# Fitting a minibinder to a ubiquinol-cytochrome c chaperone domain

A tyrosine sits at the heart of this largely helical site, with hydrophobic side chains beside it and charged ones around the rim. It belongs to the target, a ubiquinol-cytochrome c chaperone domain-containing protein from Alphaproteobacteria.

Target sequence: MSKYIKQINTQEEILYNNILLLSRNKLFYTKFDLIDTFQNRILLIFIHISFIFIKIKQDNKDQMYKIFYQKMFDLIFNNIESNMREIGYGDSVINKNMRFLTKIFYNILLNCEKYKEMKVTAKNIFFNKYLEQNNIKNINNNKGIIEYFNEYVAFCFDLGSDSVLKGELKFNYK

Starting minibinder, 63 residues: NEADRREVERVARQVREAFDIDDALDDDPDATGAEDAANARRLHYLARELFVLSFSSGYVVGR

Predicted structure:
Amino acid sequence: MSKYIKQINTQEEILYNNILLLSRNKLFYTKFDLIDTFQNRILLIFIHISFIFIKIKQDNKDQMYKIFYQKMFDLIFNNIESNMREIGYGDSVINKNMRFLTKIFYNILLNCEKYKEMKVTAKNIFFNKYLEQNNIKNINNNKGIIEYFNEYVAFCFDLGSDSVLKGELKFNYK
Amino acid sequence: NEADRREVERVARQVREAFDIDDALDDDPDATGAEDAANARRLHYLARELFVLSFSSGYVVGR
């Protein structure tokens, strides 16, 4: 009998893993001057997945996606909690961080819904509020991040909802 | 519709109340880890419900 254990990933898990791969792009830390922290990694995930949720919501306004949204929410926060335990955080610190991240997730969603209407100065304020940079205090250091997410949003707008629900994200930033 | 809007607003109020309980627990030196965990679990499920309702119905609730 074969001993291969084939893990069957759900479409939601495939989508989440592809969001992780996008959010782990080294460009954020090597070219866009973000500090490589646990919080920045999570907030990059929140921003990437928020544009996916907004795309699906714009295309579909019925109850058939209720299970998708529920599974995605649980997948995101269960993985974050698991990562905190792997780092060695205790229950009190985990609970406090999970509450904080839940609040930030909603705030990021709201900002992402308005993103296309934002001028560059508003986009700078948004990224400065949530993503910690290495330095130095040039308030306009977000040119790269803004260009990246402008291209990512355009990519998401062009996706079919079926491709999104299957987790098929082939975004390549140059 | 208005029934969906009212349900979203009801759940949003419960999420806000859960955050208010969290703030009170953070300020209470006598609060236990069990109370903190219980409210964190409640907040998780309420926030999940709000997210699902808002995105499946098309209504968005700030904060």

None of these binders was made or assayed, so every structure and outcome is a prediction.

In the starting model, the binder's second helix laid F51 against that tyrosine, Y106, and F55 against neighboring hydrophobic residues, while binder aspartates paired with target R99. Each round altered the current lead, the best design up to that point.

## Round 1

With R to I at position 48, the predicted interaction with the target suffered. Binder R48 had rested against target Q70 and F73 and formed a salt bridge with D74. Isoleucine cannot pair with that charge, a plausible cause, although the variant could not be placed reliably.

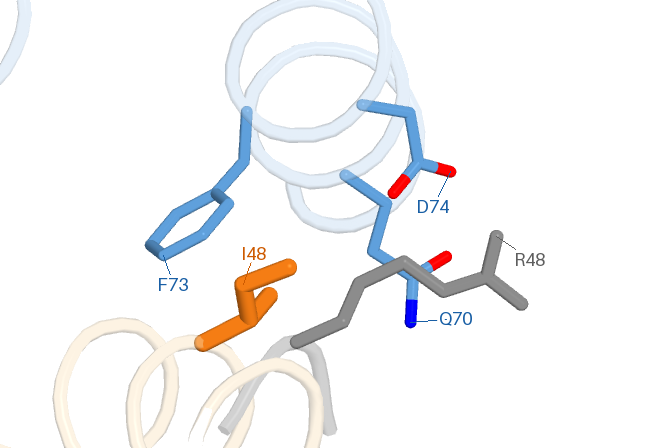
R to I at position 48, with the old side chain gray, the new one orange, and target Q70, F73 and D74 blue. These views use one predicted model apiece and draw its polar contacts as dashes; the discussion ignores those that don't recur across predictions.

## Round 2

L to I at position 50 with G to K at position 62 gave weaker predicted binding than the current lead. Binder L50 had leaned on target Y106, while loop residue G62 had no lasting partner. No dependable arrangement emerged, and neither substitution could be singled out.

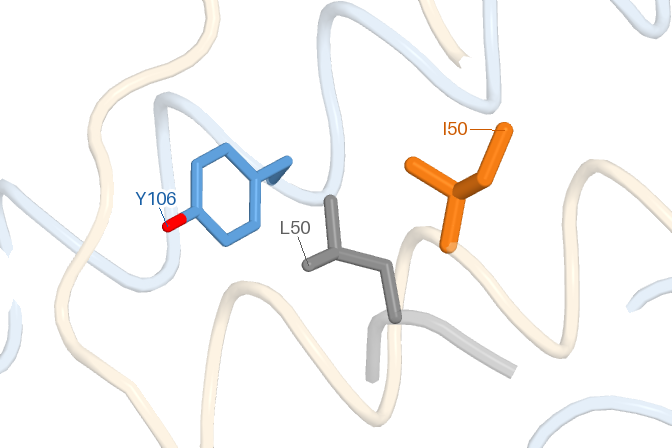
L to I at position 50, beside target Y106.

## Round 3

S to L at position 56 was highly favorable for predicted binding, and this variant became the current lead. Serine had touched target K66; leucine also reached Y69, probably burying more nonpolar surface. The binder shifted, too: its D22 and D26 gave up their salt bridges to target R99, D22 hydrogen-bonded to N95, and D23 paired with K96.

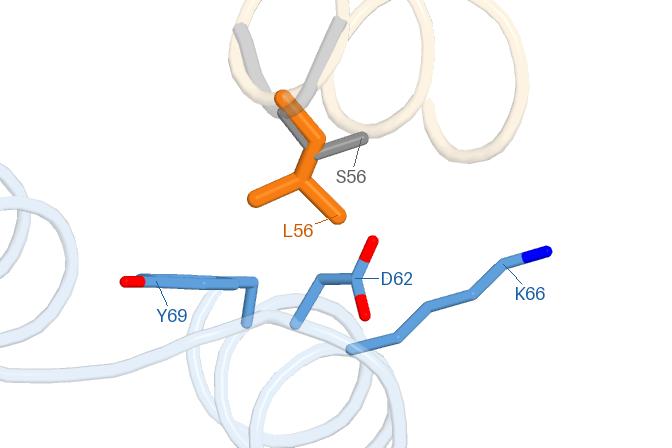
S to L at position 56 near target D62, K66 and Y69, with the old binder laid onto the new pose.

## Round 4

After F to S at position 51 and L to Q at position 56, the modelled interaction suffered badly. Binder F51 had nestled among target F53, F73, F105, Y106 and L109, and L56 against K66 and Y69. The variant's placement was uncertain, but polar side chains presumably suited these nonpolar contacts poorly.

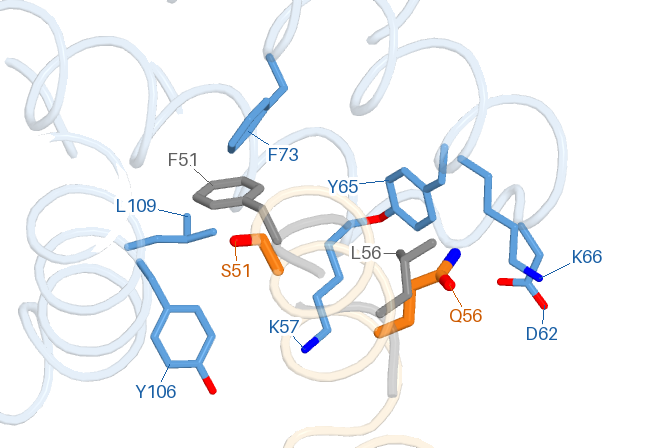
F to S at position 51 and L to Q at position 56, amid target residues including K66, F73, Y106 and L109.

## Round 5

Against the current lead, F to L at position 51 was predicted to bind more weakly. Leucine kept target F53, F73, Y106 and L109 but lost F105. Being hydrophobic was apparently not enough, and the larger aromatic ring seemed to fill this pocket better.

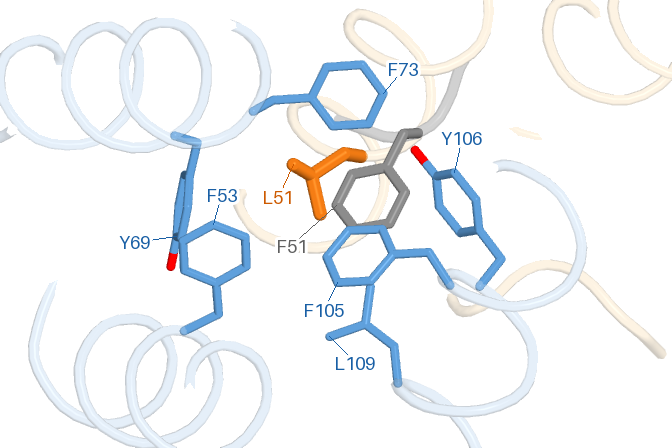
F to L at position 51, among target F53, Y69, F73, F105, Y106 and L109.

## Round 6

H to Y at position 44 with S to V at position 54 was very unfavorable for computed binding. Binder H44 had touched target F73 and hydrogen-bonded to D74, while binder S54 had sat against Y106 with a backbone hydrogen bond. Either bulkier replacement might have disturbed the fit, but there was no trustworthy pose to inspect.

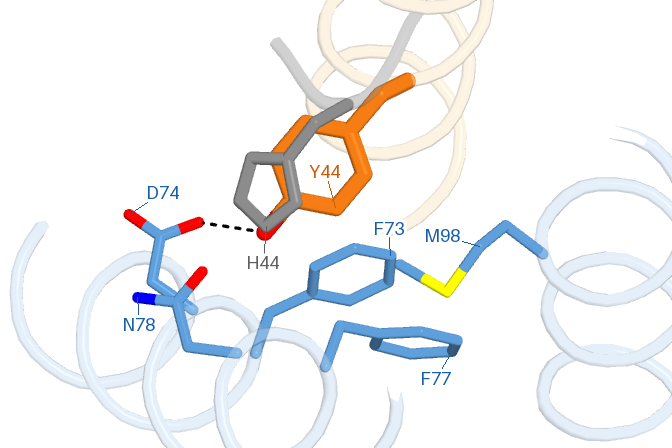
H to Y at position 44, near target F73, D74 and F77.

## Round 7

With A to E at position 47 and F to Y at position 55, the predicted interaction was essentially unaffected. Binder A47 had grazed target F73 and T102, whereas glutamate reached R99. Binder Y55 kept most of the phenylalanine's contacts, losing target I54 but hydrogen-bonding to E113. The new contacts brought no net gain, and the pair was not kept.

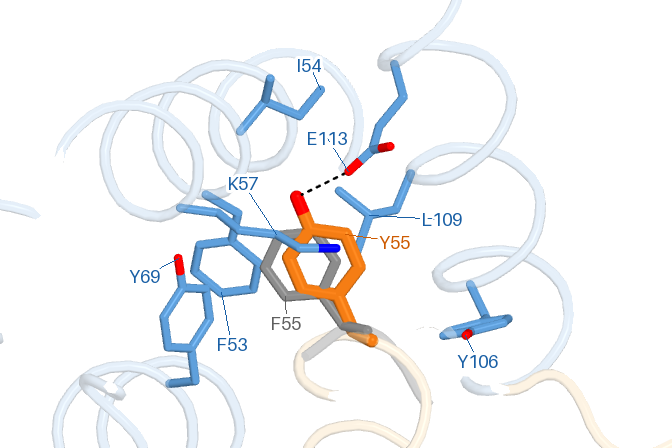
F to Y at position 55, near target F53, I54, K57, Y69, L109 and E113.

## Round 8

D to T at position 36 with S to D at position 54 made modelled binding far weaker than the current lead's. Binder D36 had lain against target D91, which threonine only brushed. Aspartate at binder position 54 lost the serine's hold on target Y106, perhaps because a charge is costly to bury beside a ring, though the two effects were not separated.

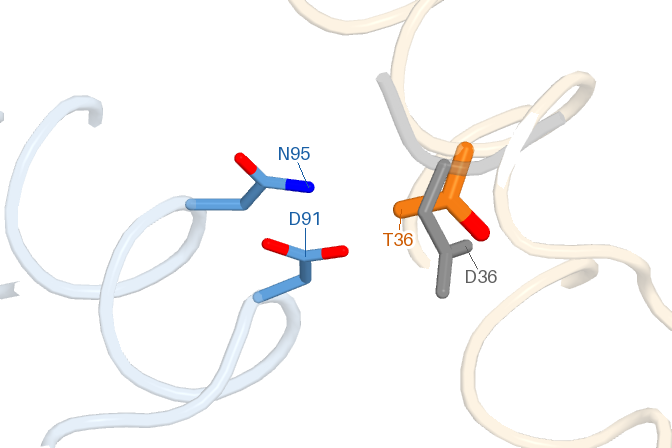
D to T at position 36, beside target D91 and N95.

## Round 9

D to H at position 22 with R to Y at position 48 was strongly unfavorable for predicted binding. Binder D22 had hydrogen-bonded to target N95, and R48 had paired with D74. The variant found no convincing placement. Losing the arginine's charge would fit round 1, but the histidine may also have contributed.

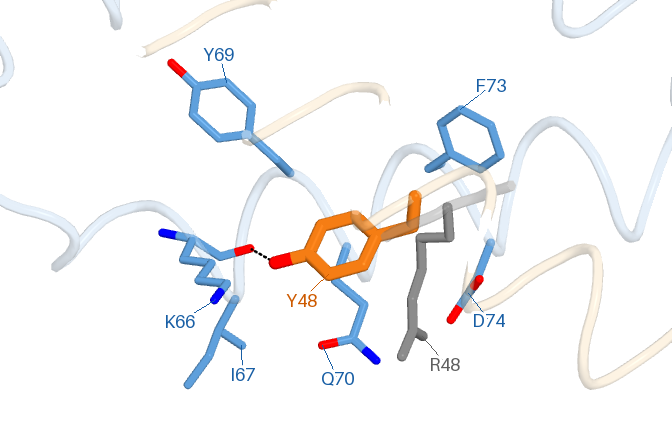
R to Y at position 48, near target Q70, F73 and D74.

## Round 10

D to N at position 22 left the computed interaction about the same and was not carried forward. Asparagine preserved the hydrogen bond to target N95, suggesting that this pose did not need a charge there.

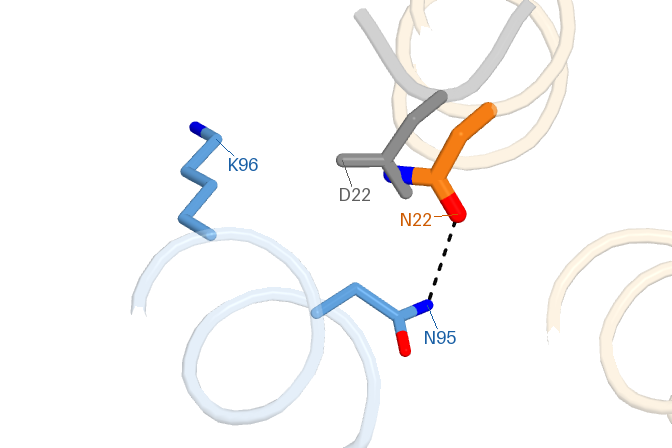
D to N at position 22, beside target N95 and K96.

## Round 11

Compared with the current lead, S to I at position 54 was predicted to bind far more weakly. Serine had fitted closely against target Y106, whereas the variant could not be positioned with confidence. This substitution came alone, so it implicated position 54 directly; a branched side chain probably lacked room.

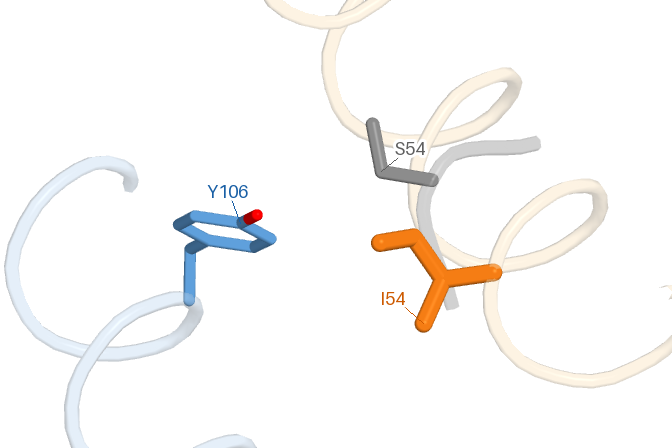
S to I at position 54, beside target Y106.

## Round 12

L to I at position 43 with F to L at position 55 was roughly neutral for predicted binding, and neither was kept. Binder residue 43 went from skimming target N95 to skimming R99. Binder L55 held target F53, Y69 and L109 while losing I54 and K57, so a ring seemed less necessary here than at position 51.

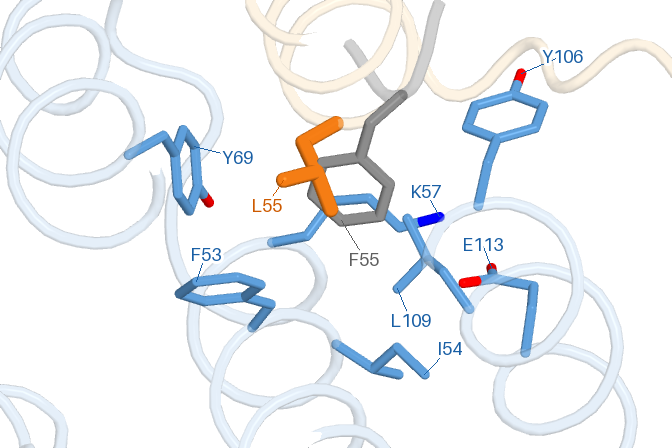
F to L at position 55, near target F53, I54, K57, Y69 and L109.

## Round 13

With V to N at position 52 and S to W at position 54, the modelled interaction suffered severely. Binder V52 had rested on target Y69 and Q70, and S54 on Y106. The new pose was unreliable. Crowding by tryptophan would agree with round 11, though making position 52 polar may have added a cost.

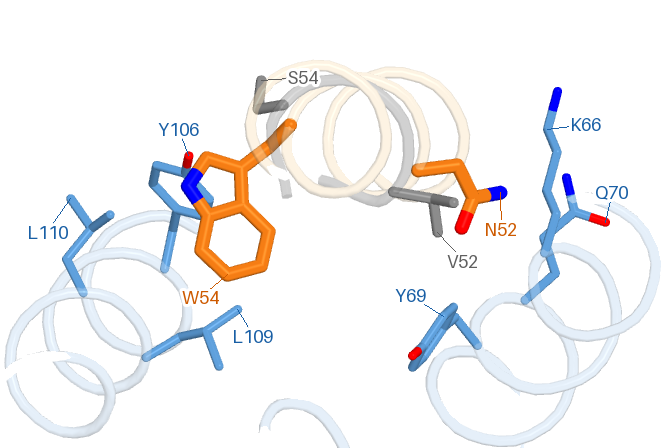
S to W at position 54 and V to N at position 52, laid onto the earlier pose near target Y69, Q70 and Y106.

## Round 14

F to I at position 19 with S to T at position 57 gave far stronger predicted binding than the current lead, and both were carried forward. Binder residue 19 touched target R99 before and after, and binder residue 57 had no steady partner in either form. The contacts did not explain the gain.

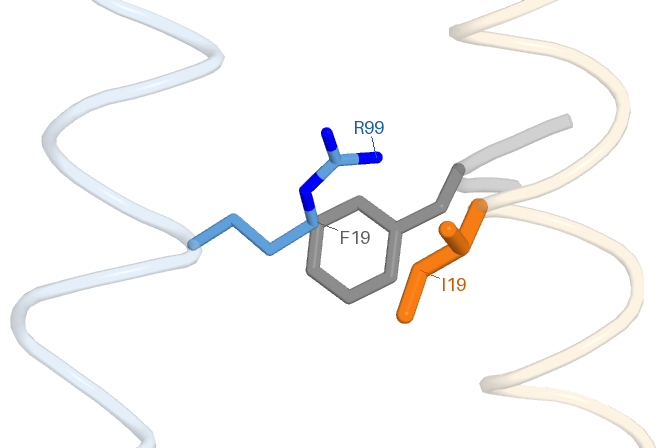
F to I at position 19, beside target R99.

## Round 15

H to I at position 44 with R to N at position 63 was unfavorable for computed binding. Binder I44 met target M98 but gave up the histidine's contact with F73 and hydrogen bond to D74. Binder N63 settled against target K103, which arginine had only grazed. The lost hydrogen bond may have outweighed the new contacts, though neither substitution was tried alone.

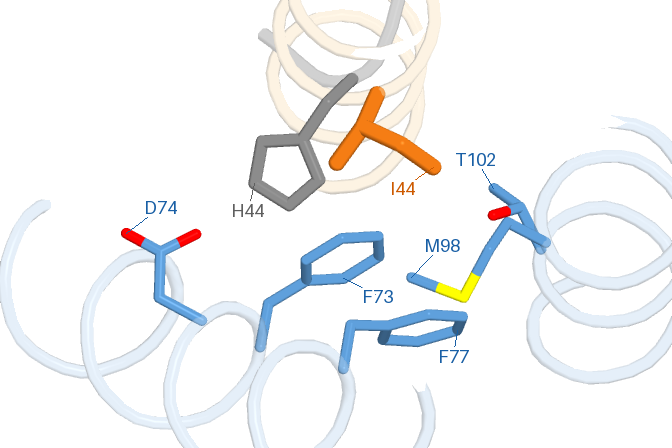
H to I at position 44, near target F73, D74 and M98.

## Round 16

With F to M at position 55 and R to V at position 63, the predicted interaction benefited, and both were kept. Methionine retained target F53, K57 and Y69 but let go of I54, L109 and E113. Valine, replacing a barely engaged arginine, lay against target K103 and Y106 and made a backbone hydrogen bond to N107. The binder also shifted, restoring the salt bridge from its D26 to target R99. A better anchored tail may have helped, but the credit belonged to the pair.

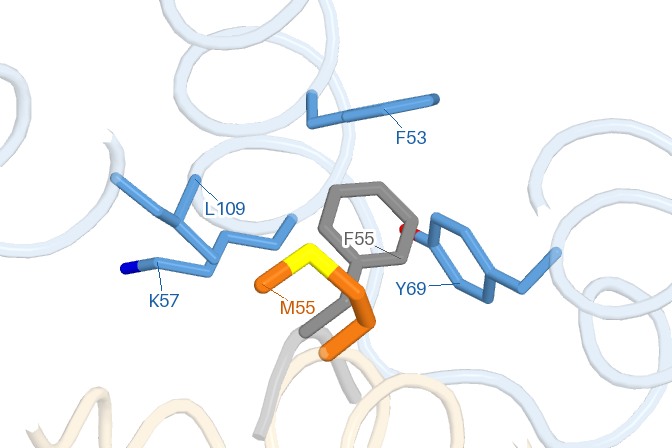
F to M at position 55 near target F53, K57, Y69 and L109, with the old binder laid onto the new pose.

## What this target wants

The best design came from round 16 and was predicted to bind far better than the start. It carried the new residues I19, M55, L56, T57 and V63.

Final sequence: NEADRREVERVARQVREAIDIDDALDDDPDATGAEDAANARRLHYLARELFVLSMLTGYVVGV

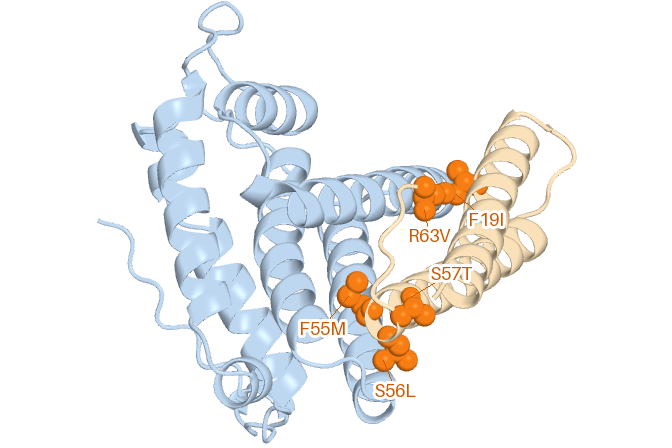
The final complex, with the target pale blue, the binder pale orange, and side chains that differ from the start as orange spheres.

The predictions favor a binder helix with a hydrophobic face: phenylalanine at 51 for the aromatic pocket beside target Y106, and leucine at 56 against target K66 and Y69. Position 55 appears more forgiving, since tyrosine, leucine and methionine were each accommodated in paired substitutions. They also favor I19 with T57, for unclear reasons, and M55 with V63.

At the rim, the models favor keeping binder H44 and R48 as polar partners for target D74, and they place binder aspartates opposite target N95 and R99. They argue against a smaller or polar residue at 51, against removing the charge at 48, and against enlarging binder S54, where every variant carrying a replacement was predicted to bind far worse.